# A minibinder on the helical surface of a DYW domain-containing protein

The surface this binder covers is a row of helices on a DYW domain-containing protein from flowering plants (Mesangiospermae). It runs from a largely hydrophobic patch, across a charged middle, to a stretch of mixed aromatic, aliphatic and acidic side chains. All structures and binding effects described here are computed predictions, not measurements.

The target sequence: MWCPRCTACLERCVRPPELAAMEQCRIIHGHALVAGFDRNVVVGTALIDAYGKAGHVFDARRVFDENVRLLNVVAWNAMLSGYAQQGDKNSVLELFHLLETRGFSPDEYSFLAVLTAFSNAGLASESEKWIEKMRVRYGLEPGLEHYTCLIGAFGRAGRLEDAEKIAMEMPFEPDAAVWRALLSSSALHGAPDMALRMAHRLLEVNPYDDSAYVIAANGLSASGRWDEVAEMRKMMKDRRVRKEGGRSWIEVKGEVHVFLAGDRNHERAEKIYAKLEELIEECEKLGYVPIWKEMLHKVEEREKTRALWYHSEKLALAFGLVSGTPPGKALRIVNNLRICRDCHESFKYINRVVEREIIMRDVNRYHRIFNGSCTCGDIW

The starting binder, 63 residues in three helices: RRRYRRFRRLLARALDDFAENGMDEEGFFELIRIFLFFRFAFDSDDRFGRFRFRYYYDRLFDN

Binder helices 1 and 2 cover the patch around target Ile28 and Val43, while helix 3 reaches target Tyr109 and Leu112. Target Asp49 and Lys53 lie between them. Each trial mutates the parent sequence, meaning the best design so far, and is compared with it.

## The helix 2 patch and the helix 3 aromatics

In trial 1, the Phe29Leu variant looks like a better binder than the parent sequence in the prediction. On binder helix 2, Phe29 rests against the target's polar Asn40, whereas leucine meets target Val42. Pairing aliphatic side chains plausibly gives a better fit. Leu29 is carried forward.

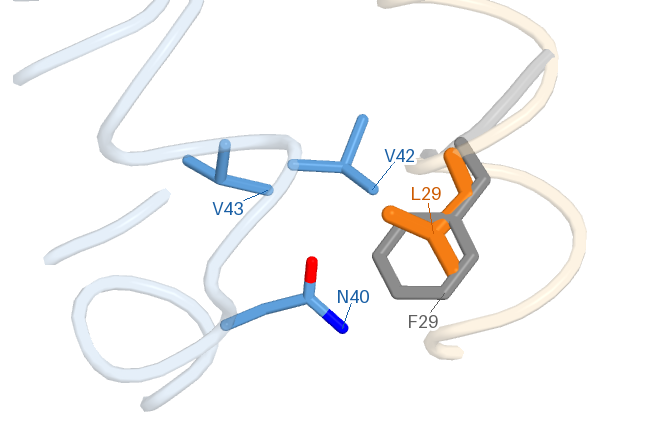
Phe29Leu, with the old side chain gray, the new one orange, and target Asn40, Val42 and Val43 blue. Each close-up shows one of several predicted models, with close polar atoms joined by dashes; the discussion ignores those that don't recur across predictions.

Should the binder carry Asp43Leu, Phe48Pro and Phe61Tyr, as in trial 2, its affinity is predicted to fall sharply. In the parent, Asp43 forms a salt bridge with target Lys53, Phe48 sits among target Leu112, Glu145, Thr148 and Cys149, and Phe61 touches target Val42. The variant cannot be placed reliably and is dropped. Proline may distort helix 3, but no mutation can be blamed individually.

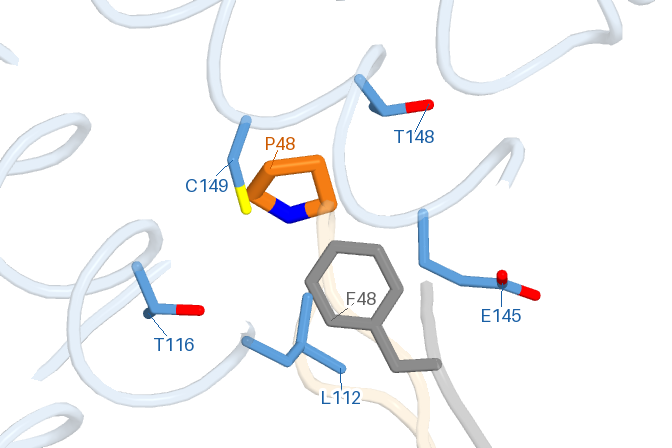
Phe48Pro, laid onto the earlier design's pose, beside target Leu112, Glu145, Thr148 and Cys149.

The binder bearing Tyr4Gln and Tyr55Leu, in trial 3, is expected to stick far worse than the parent sequence. Binder Tyr4 only grazes target Pro17, but Tyr55 lies against target Val74, Asp107, Glu108 and Tyr109 and hydrogen-bonds to Asn77 and Asp107. Losing that ring and hydroxyl seems the likelier cause, though the variant has no dependable bound structure. Both tyrosines stay.

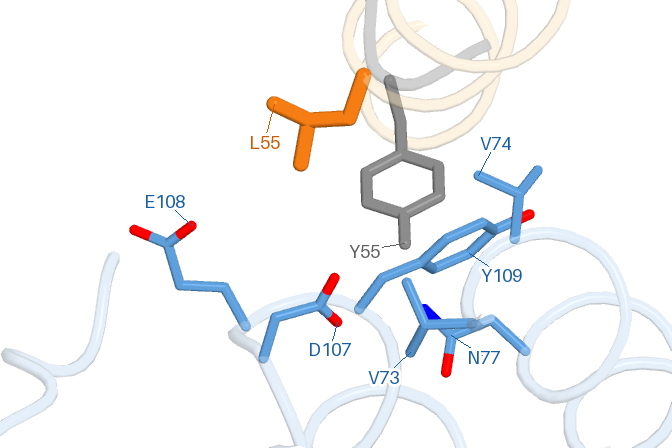
Tyr55Leu among target Val74, Asn77, Asp107, Glu108 and Tyr109.

Carrying Phe28Leu in trial 4, the binder is predicted to attach less firmly. From helix 2, Phe28 spans target Ile28, His31, Ala32, Phe37 and Val43. Leucine no longer reaches Ile28 or His31, suggesting that this patch needs the breadth of a ring. Phe28 is retained.

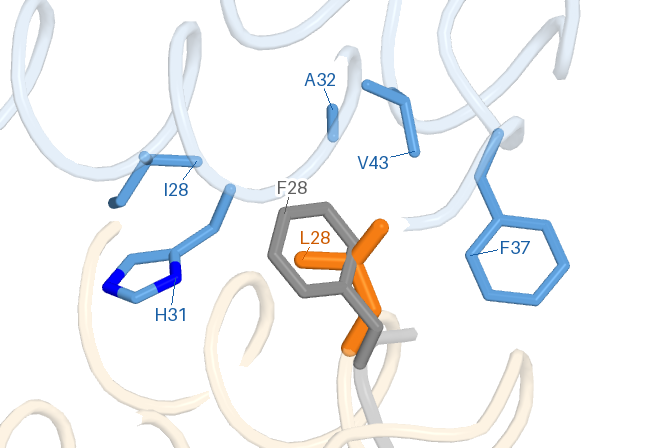
Phe28Leu against target Ile28, His31, Ala32, Phe37 and Val43.

## The central surface, from target Val42 to Asp49

Trial 5 sets Leu31Ala and Tyr56Leu against the parent sequence: predicted binding is about equivalent. Binder position 31 has no lasting target contact either way. On helix 3, Leu56 still touches target Asp49 but gives up the tyrosine's hydrogen bond to it and its contact with target Val74. Those interactions may be dispensable, or offset by new packing elsewhere. The parent is unchanged.

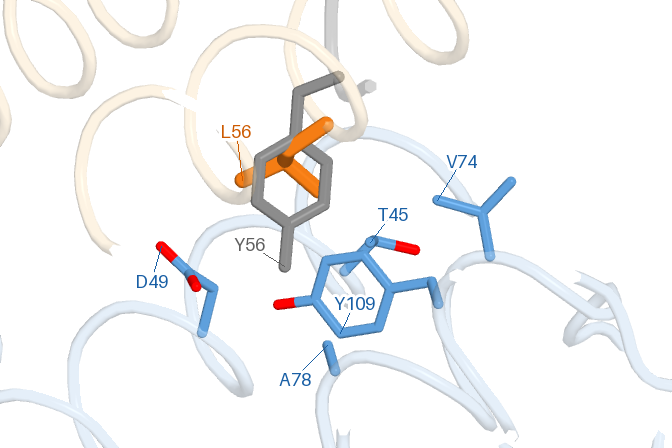
Tyr56Leu near target Thr45, Asp49, Val74 and Tyr109.

The Leu36Glu substitution of trial 6 reduces predicted affinity. Either side chain reaches target Ala46 from helix 2, but glutamate brings a negative charge close to target Asp49. Repulsion and the cost of partly burying a carboxylate probably explain the loss. Leu36 stays.

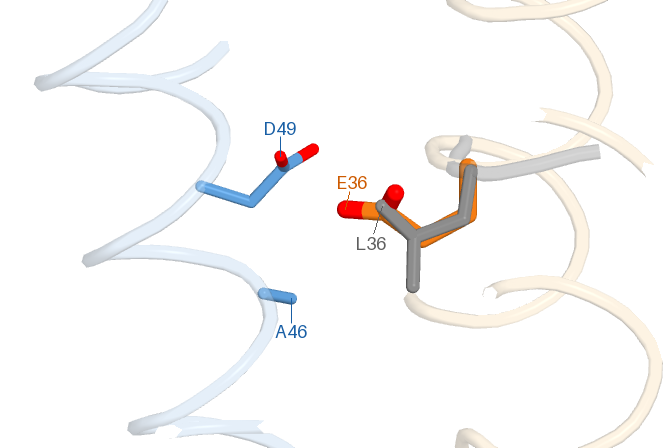
Leu36Glu beside target Ala46 and Asp49.

In trial 7, the modelled Leu60Ala variant looks like a far worse binder than the parent sequence. Near the end of helix 3, Leu60 covers target Val42, Thr45 and Val74; with alanine, no convincing bound arrangement emerges. A methyl group presumably cannot replace this hydrophobic anchor, and leucine is kept.

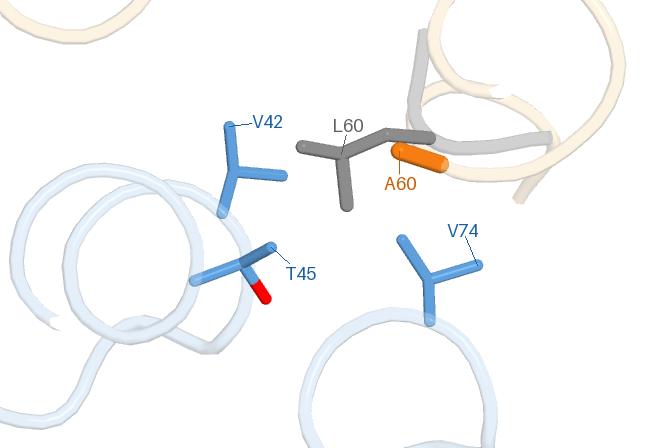
Leu60Ala with target Val42, Thr45 and Val74.

Should the binder carry Ile32Phe, as in trial 8, its computed affinity will fall. Ile32, on helix 2, lightly brushes target Ile28, Val42, Val43 and Ala46. Phenylalanine presses against Ile28, Val43, Ala46 and Leu47, but binder Leu60 loses target Val42. The larger ring may gain local packing by displacing its neighbours. Ile32 remains.

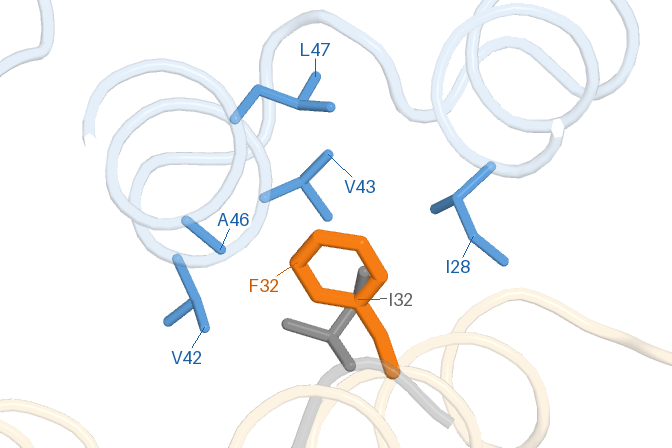
Ile32Phe among target Ile28, Val42, Val43, Ala46 and Leu47.

## The flanks and the charged middle

The binder bearing Phe40Tyr, Phe42Ile and Phe51Tyr, in trial 9, is predicted to stick better than the parent sequence. On helix 2, position 40 loses its contact with target Asp49, while Ile42 settles against target Pro17, which Phe42 only skims. On helix 3, Tyr51 keeps target Tyr109, Leu112 and Glu145 but releases Glu108. Binder Arg47 also gains a salt bridge to target Glu145. Better fit on either flank could contribute, and all three mutations go forward together.

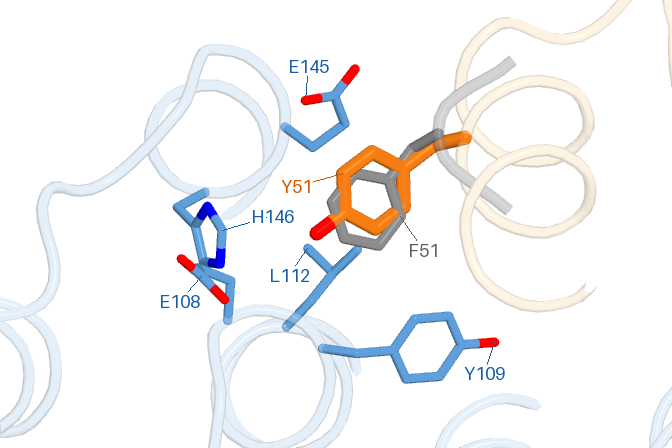
Phe51Tyr beside target Glu108, Tyr109, Leu112 and Glu145.

Carrying Tyr4Phe and Arg39Asp in trial 10, the binder is expected to attach less firmly. Binder position 4 shifts from grazing target Ala20 to resting on Pro17. Binder Arg39 lies along target Ala21, Ala50 and Lys53, despite sharing the lysine's charge; aspartate trades that packing for a salt bridge to Lys53. The pairing looks attractive, and the contacts do not reveal which mutation costs more. The parent stands.

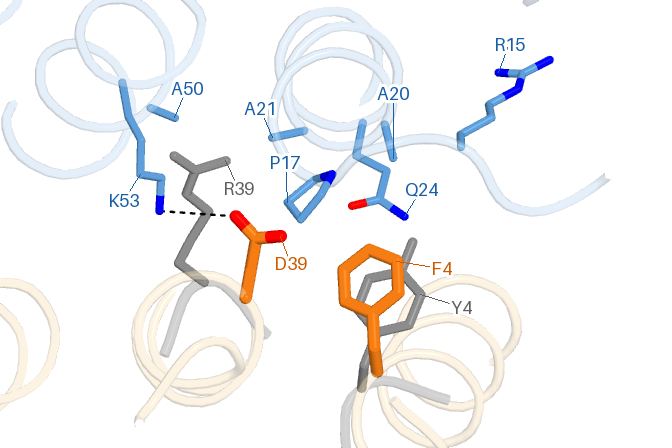
Arg39Asp and Tyr4Phe with target Pro17, Ala20, Ala21, Ala50 and Lys53.

Trial 11 compares Arg39Asp plus Tyr56Leu with the parent sequence: predicted binding is stronger. Replacing the like-charged arginine, Asp39 engages target Lys53 through a salt bridge, packing and a backbone hydrogen bond, although target Asp49 is close. Leu56 keeps only target Asp49, shedding the tyrosine's contacts with Thr45, Val74, Ala78 and Tyr109. Neither mutation brings a gain in its earlier pairing, so their value seems to depend on the surrounding sequence. Both are adopted.

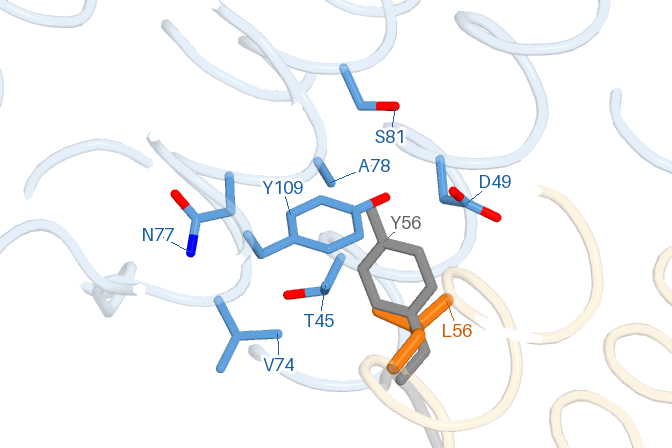
Tyr56Leu with target Thr45, Asp49, Val74, Ala78 and Tyr109.

## Helix 1 and the start of helix 3

The Arg8Phe and Arg47Ser substitutions of trial 12 enhance predicted affinity. On helix 1, Arg8 has no persistent partner, whereas Phe8 lies against target Gln24. Ser47 gives up the arginine's salt bridges to target Glu145 and Asp175, its hydrogen bond to Thr148 and its contact with Leu144. Meanwhile, binder Tyr40 hydrogen-bonds to target Asp49 and leans on both Asp49 and Lys53. The gains apparently outweigh the losses, though neither mutation is tested alone. Both join the parent sequence.

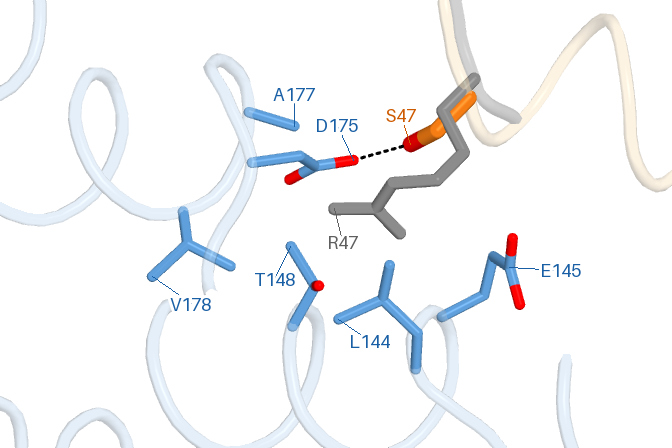
Arg47Ser near target Leu144, Glu145, Thr148 and Asp175.

In trial 13, the Ala12Asp variant looks, by computation, like a far worse binder than the parent sequence. Neither residue at this helix 1 position holds the target. Binder Tyr40 loses target Asp49 and Lys53, but that hardly explains so large a drop. Aspartate is a poor helix former and may disturb the binder's own fold. Ala12 is kept.

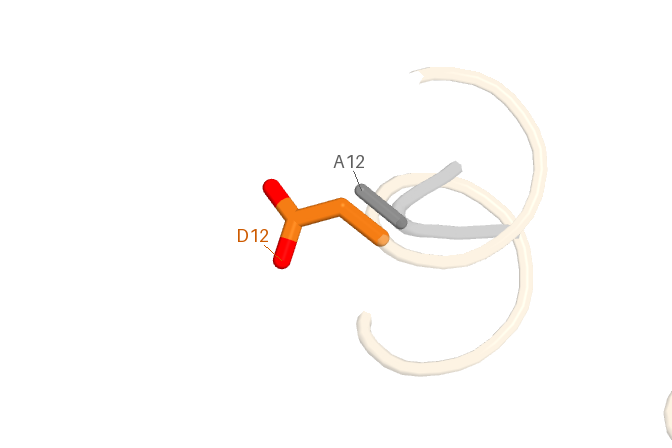
Ala12Asp, with no target residue close enough to be drawn.

Should the binder carry Tyr4Phe and Phe48Leu, as in trial 14, its affinity is expected to fall. Binder position 4 touches target Pro17 with either ring. Leu48 retains target Leu112 and Glu145 but loses Thr148 and Cys149, and binder Tyr40 lets go of target Asp49. Leucine may underfill its site, although Tyr4Phe also appears in the unfavorable pair of trial 10. Neither is adopted.

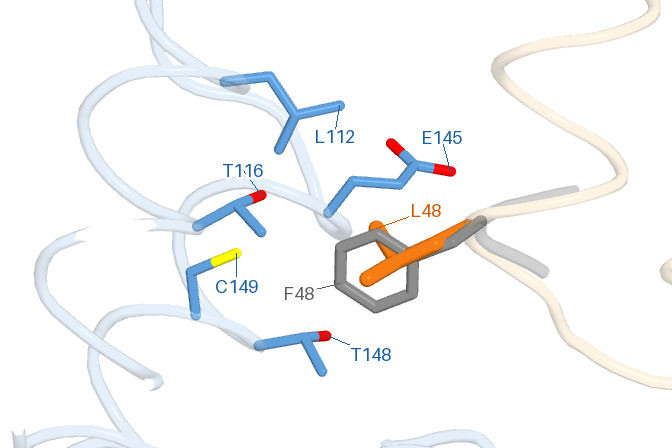
Phe48Leu against target Leu112, Glu145, Thr148 and Cys149.

The binder bearing Asp24Thr, Phe48Leu and Asp58Arg, in trial 15, is predicted to stick far worse than the parent sequence. Binder loop position 24 skims target Phe37 before and after, and position 58 on helix 3 has no stable partner. Leu48 loses only target Thr148, while binder Arg59 gains a salt bridge to target Asp107. These modest shifts do not account for the size of the loss. The variant is discarded.

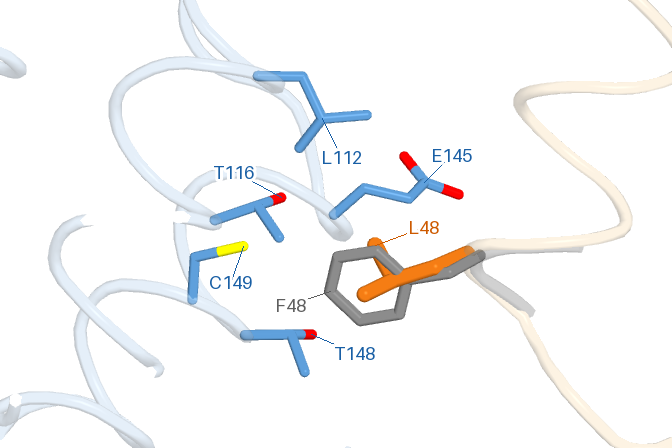
Phe48Leu with target Leu112, Thr116, Glu145, Thr148 and Cys149.

## The whole interface

The best design is that of trial 12, predicted to bind far better than the start. It carries Arg8Phe, Phe29Leu, Arg39Asp, Phe40Tyr, Phe42Ile, Arg47Ser, Phe51Tyr and Tyr56Leu.

Its sequence: RRRYRRFFRLLARALDDFAENGMDEEGFLELIRIFLFFDYAIDSDDSFGRYRFRYLYDRLFDN

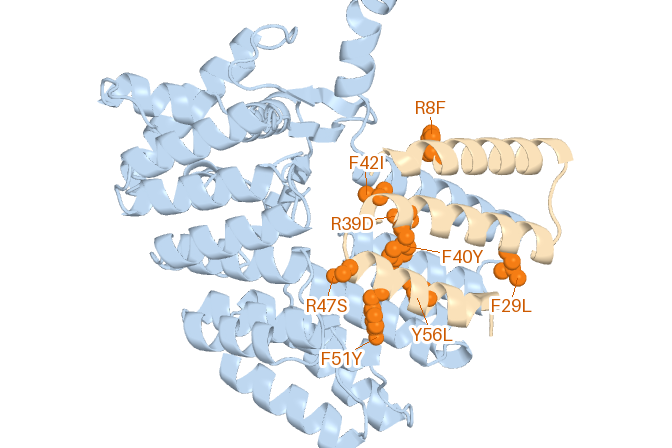
The final complex, with the target pale blue, the binder pale orange and side chains that differ from the start as orange spheres.

The predictions favor hydrophobic side chains sized to their sites. Single mutations support a broad ring at binder position 28, leucines at 29 and 60 around target Val42, isoleucine over phenylalanine at 32, and uncharged leucine at 36. Combined mutations suggest keeping binder Phe48 against target Leu112 and Cys149, and binder Tyr55 for its hydrogen bonds to target Asn77 and Asp107.

In the favored combinations, binder Asp39 and Asp43 pair with target Lys53, while Tyr40 and Leu56 meet target Asp49. On the flank, binder Phe8 and Ile42 cover target Gln24 and Pro17. The predictions argue against acidic residues at binder positions 12 and 36, extra bulk at 32, and smaller side chains at 28, 60 and probably 48 and 55.